# Side-chain replacements in a minibinder against Anisakis SXP/RAL-2 family protein 2

The target was SXP/RAL-2 family protein 2 isoform 1 from Anisakis simplex.

Target sequence: MKVLFFVAAVVAVSLAQDQGPPPLPKFLDGADQATKDAFAALAQTFKDDTDKQVEDAVQQFVNDHPAIKDAYEAEKKEVLAAQQAAEEEHKKLVAALPPDAQKADAELTAIADDASLTLAAKHDKIVQTFESLPPAVKEELNKLNQQGQS

Starting binder sequence: SPEEKKRKFRLLRELEELLKNVKGVKESQEKIQNVIKKIFPDSPAIQYMLYFALLIVIKIAAKADDDEEIREKAEALARKLLFMTYLYILIE

Co-folded model of the target and the binder:
């Protein structure tokens, strides 16, 4: 379920003033600046959390800021539908790869979906697993990444 | 380094602009893949995993035409991916 958001958020945040504001989730658009700043500060802890711990922390934040509750519930519905479509498309694209590349993608996906891992642990394990793949397998996976360049 | 992070944040703004203006799947995919490679040139694992997330955003956005429900879904997902990319830049 979390393939789309597997990218670990290990946050060593220095929000330098010359770098601009972080791109925040859409459900925060109607919030005042204090609420946006509080969410950005909360997000700095996500790297040490599992997916469920992040979900619970965000739910608690929303409960403490009722003005964004309706927007949050609407976004959850929108993202769930998009995420289901994404999983179907992912399966189609991977099915066109050789069997060893399909197996490699399944291993990476299993790490992304591992509910017991923190986001930082997922990042480290995905990087390690990908780098340990045979060069031919890495190249097959990267064909989809290179589609527009040839 | 602070210089490298500034470069990556400028590329993140370029990525944000591309995601706002998706007109066709193939053209947008090519541009977005090139920006991701520039942000994470030494991280093919991250490029691979981000590619599939962004491919779905591109496909949903390309279908958004005059359907506001589909457009809202595409925007919500794009905003989440930009947020995750931002956090990842801070890590690397």
């Amino acid at each position: 379920m979390k393939v789309l958001f597997f990218v670990a958020a290990v946050v060593a945040v220095s929000l330098a003033q010359d770098q601009g504001p972080p791109p925040l989730p859409k459900f925060l658009d109607g919030a005042d600046q204090a609420t946006k700043d509080a969410f950005a500060a909360l997000a700095q802890t996500f790297k040490d959390d599992t997916d469920k711990q992040v979900e619970d922390a965000v739910q608690q934040f929303v409960n403490d800021h009722p003005a964004i509750k309706d927007a949050y519930e609407a976004e959850k519905k929108e993202v769930l539908a998009a995420q289901q479509a994404a999983e179907e498309e992912h399966k189609k694209l991977v099915a066109a790869l050789p069997p060893d590349a399909q197996k490699a993608d399944a291993e990476l996906t299993a790490i992304a979906d591992d509910a017991s891992l923190t986001l930082a642990a997922k990042h480290d394990k995905i990087v390690q697993t990908f780098e340990s793949l045979p060069p031919a397998v890495k190249e097959e996976l990267n064909k989809l990444n290179q589609q527009g360049q040839s | 380094s602070p210089e490298e992070k500034k470069r990556k944040f400028r590329l993140l703004r370029e990525l944000e602009e591309l995601l706002k203006n998706v007109k066709g799947v193939k053209e947008s995919q090519e541009k977005i893949q090139n920006v991701i490679k520039k942000i994470f040139p030494d991280s093919p694992a991250i490029q691979y995993m981000l590619y599939f997330a962004l491919l779905i955003v591109i496909k949903i956005a390309a279908k958004a035409d005059d359907d506001e429900e589909i457009r809202e879904k595409a925007e919500a997902l794009a905003r989440k991916l930009l947020f995750m990319t931002y956090l990842y830049i801070l890590i690397e």

All structures, and all judgments of stronger, weaker or unchanged binding, were computed rather than measured.

## F52→V + L77→F

In the starting binder, the first parent, F52 of helix 3 lay against target H90, L93 and L144, and L77 of helix 4 against target L4 and A82. Replacing them with valine and phenylalanine left predicted binding about the same, and the parent was kept. V52 no longer reached L93, while F77 met target A82, Q83 and A86. Either both replacements mattered little or their effects cancelled.

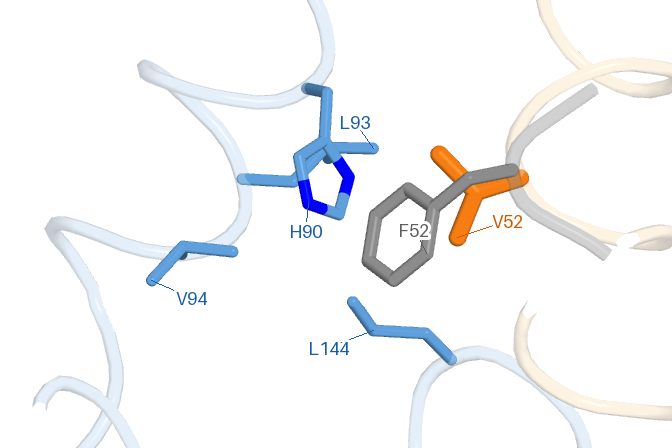
F52→V beside target H90, L93 and L144, with the old side chain gray, the new one orange and target residues blue. Throughout, dashed lines are the polar contacts of just the one model drawn; the text follows the consensus of the predictions, so the two can differ.

## I46→Y + Y88→Q

Binder I46 in helix 3 touched target H123 and V127, and Y88 in helix 4 also leaned on H123. The double replacement was expected to hurt binding and was dropped. The variant could not be placed reliably on the target, so crowding by tyrosine and the loss of a ring beside H123 remained only possible causes.

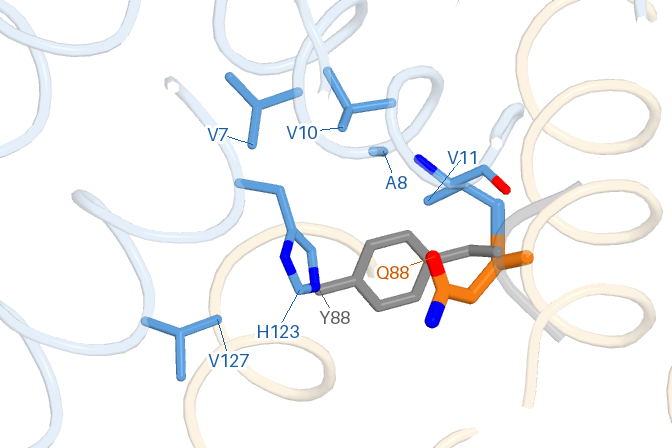
Y88→Q, with target residues including H123 and V127.

## Y51→N

Y51, in binder helix 3, rested on target L144 and N145 and hydrogen-bonded to the L144 backbone. Asparagine came out ahead in the prediction, and this variant became the parent. N51 kept only the N145 contact, but binder Q29 gained a hydrogen bond to that residue's backbone, and binder K6 reached target Q19. The smaller side chain may have let helix 2 settle closer to the target.

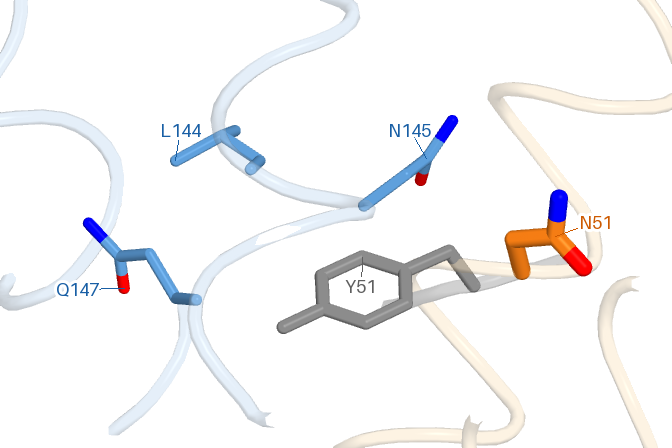
Y51→N next to target L144, N145 and Q147.

## A45→L

The methyl group of binder A45, in helix 3, nestled among target I126, V127 and F130. Leucine was predicted to diminish binding sharply and was rejected. No dependable model of the complex emerged, which suggested that this hydrophobic niche had no room for a larger group.

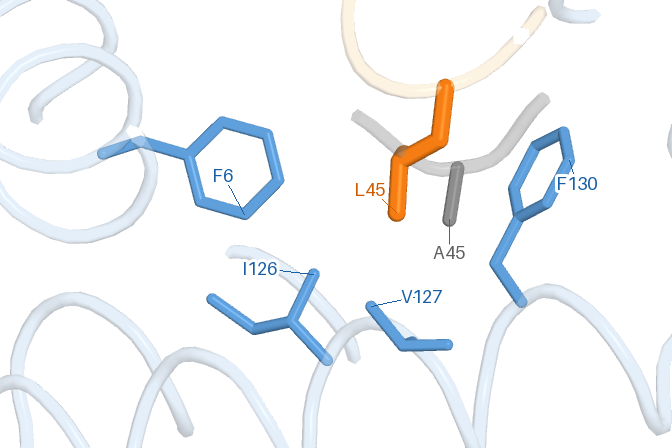
A45→L among target I126, V127 and F130.

## K26→R + Y86→L

Binder K26 in helix 2 touched target G148 and Q149, while Y86 in helix 4 met target V11 and P22. With arginine and leucine, the variant came out level in the prediction and was not adopted. R26 found no lasting partner, and L86 only grazed the target. Binder P44 and A45 gained contacts with target E131, perhaps offsetting losses that included the hydrogen bond from binder Y48 to target D105.

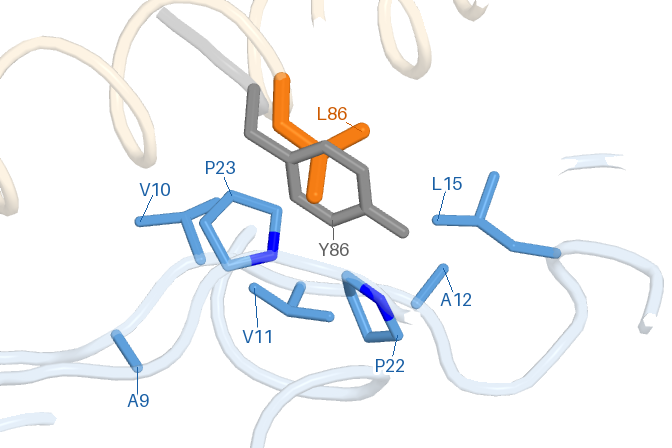
Y86→L with target V10, V11, P22 and P23.

## F52→L + L90→G

In the parent, F52 contacted target H90, L93, V94 and L144, whereas binder L90 in helix 4 had no consistent partner. Leucine and glycine were expected to make little difference to binding, and the parent stayed. L52 touched target M1 instead, and binder L55 took up contact with target L93. The aromatic ring at position 52 again appeared dispensable.

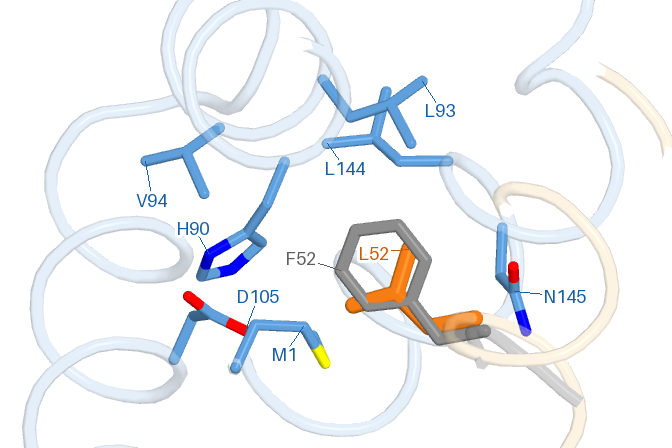
F52→L amid target M1, H90, L93, V94 and L144.

## E72→D + E92→D

Binder E72 in helix 4 sat near the like charge of target E78, and the terminal E92 lay against target H123 and hydrogen-bonded to it. Shortening both to aspartate came out behind in the prediction, so neither replacement was kept. D72 formed a salt bridge with target K26 but remained near E78, while D92 lost hold of H123. The shorter reach at position 92 was a plausible cause, though this variant could not separate the two.

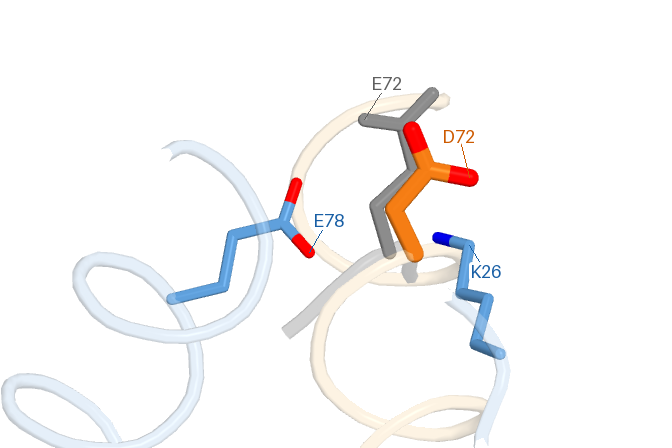
E72→D with target K26 and E78.

## F83→Y

F83 in binder helix 4 lay on target A8, V10 and P25. Adding a hydroxyl was predicted neither to boost nor to diminish binding, and phenylalanine was retained. Y83 met target A9 and V10, and contacts elsewhere were both gained and lost. The hydroxyl made no hydrogen bond to the target, which may explain the lack of benefit.

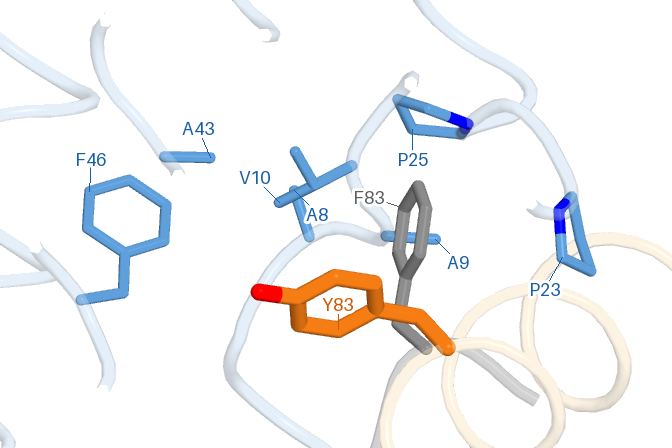
F83→Y near target A8, A9, V10 and P25.

## M49→V

Binder M49 extended from helix 3 to target L108 and I126. Valine preserved predicted binding without improving it, leaving the parent in place. V49 merely brushed target V3, L4 and I126, so methionine's longer reach seemed to contribute little.

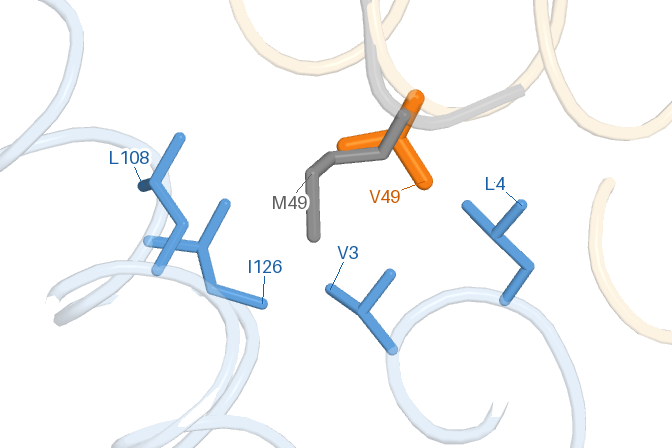
M49→V with target V3, L4, L108 and I126.

## F52→R

Arginine next replaced binder F52, whose ring faced target H90, L93, V94 and L144. The replacement was predicted to boost binding and was carried forward alongside N51. R52 stayed against H90, hydrogen-bonded to it and to target T109, and formed a salt bridge with target D105. Its long, positively charged side chain probably exploited polar partners that phenylalanine, valine and leucine could not satisfy.

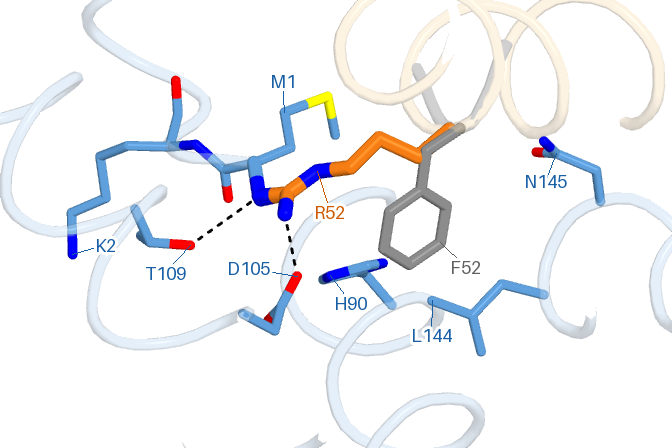
F52→R beside target H90, D105 and T109.

## Y86→H

In the new parent, Y86 of helix 4 touched target S14. Histidine was expected to hurt binding, and tyrosine stayed. H86 contacted target V10 and P22 and hydrogen-bonded to the V11 backbone, while binder F9 lost target Q19. Since leucine had been tolerated in a double variant, histidine may have been too polar for this largely nonpolar patch, although the contacts gave no clear explanation.

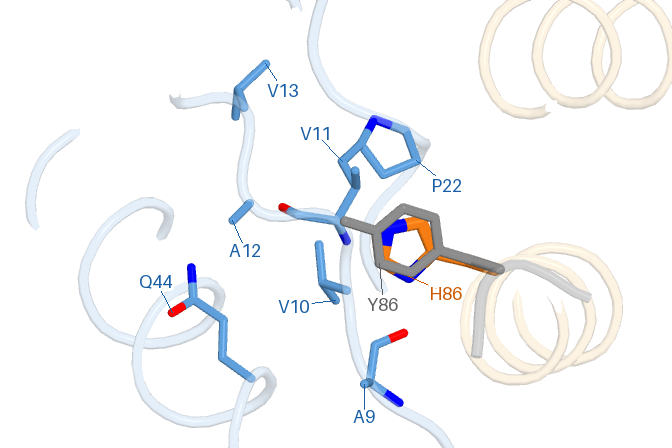
Y86→H near target V10, V11 and P22.

## E72→K + F83→M

Within binder helix 4, E72 still lay near target E78, and F83 now rested on target V11 and F46. The variant with lysine and methionine came out ahead in the prediction and became the parent. K72 touched target K26, M83 made only glancing contact with target P23 and A43, and binder K6 gained a salt bridge to target D18. Relief of repulsion from E78 was a reasonable explanation, but neither replacement was tested alone.

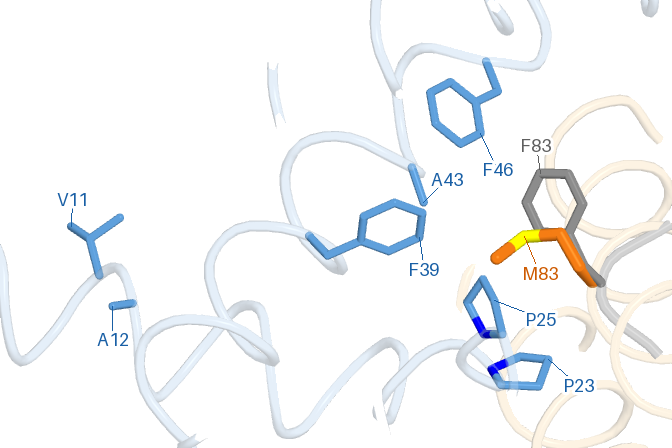
F83→M with target V11, P23, A43 and F46.

## E92→I

The binder's last residue, E92, held target H123 through close contact and a hydrogen bond. Isoleucine fell far behind in the prediction and was discarded. I92 made no persistent contact, the binder shifted on the target, and its neighboring I91 lost target L119. Together with the earlier aspartate variant, this suggested that anchoring the terminus took both glutamate's length and its carboxylate.

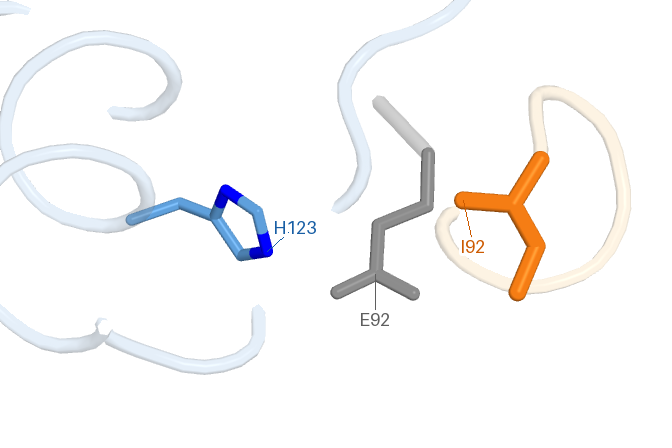
E92→I and target H123.

## Y48→V

Y48 in binder helix 3 spanned target L108, F130, L141 and N145 and hydrogen-bonded to D105. Valine was predicted to diminish binding, so the parent was kept. V48 touched target F130, L141 and N142 and made a backbone hydrogen bond to N145, but reached neither L108 nor D105. The D105 bond had vanished in an earlier variant without net cost, so the loss of the ring's bulk probably mattered too.

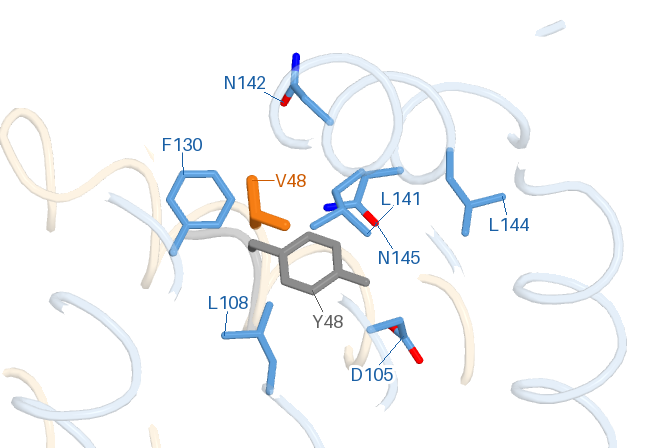
Y48→V among target D105, L108, F130 and L141.

## I60→V

Binder I60, in helix 3, only skimmed target A82 and A86. Trimming it to valine was expected to leave binding much as it was, and the parent stood. V60 still brushed A82, as suited a peripheral position where one carbon seemed to count for little.

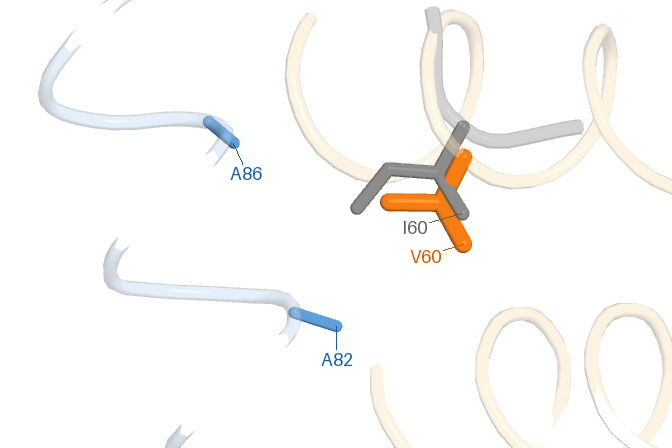
I60→V opposite target A82 and A86.

## The best design

The best design carried Y51→N + F52→R + E72→K + F83→M. It came out far ahead of the start in the prediction, with a confidently modelled interface.

Final binder sequence: SPEEKKRKFRLLRELEELLKNVKGVKESQEKIQNVIKKIFPDSPAIQYMLNRALLIVIKIAAKADDDEEIRKKAEALARKLLMMTYLYILIE

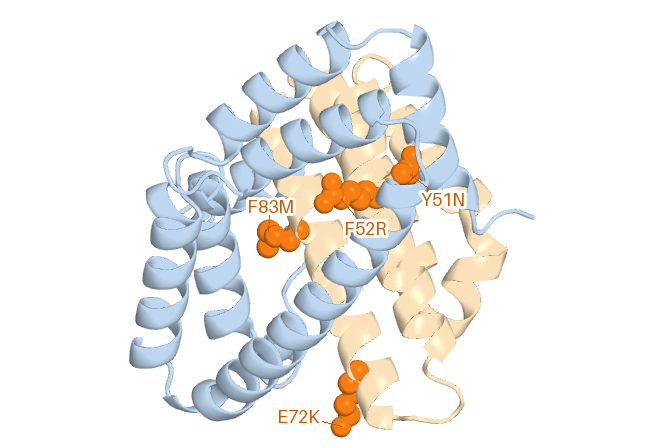
The final complex, with the target pale blue, the binder pale orange and side chains that differ from the start as orange spheres.

## What the predictions favored

Binder helix 3 carried much of the modelled interface. There the predictions favored a small residue at 45 against target I126, V127 and F130, a large tyrosine at 48, a compact asparagine at 51, and an arginine at 52 reaching target D105 and T109. At the binder's end they favored glutamate at 92, hydrogen-bonded to target H123. Paired replacements alone supported keeping binder I46 and Y88 beside that histidine, and combining lysine at 72 with methionine at 83.

Binder positions 49 and 60 tolerated valine. The replacements to avoid, by prediction, were above all leucine's bulk at 45 and a nonpolar isoleucine at 92, followed by valine at 48, histidine at 86 and the paired aspartates at 72 and 92.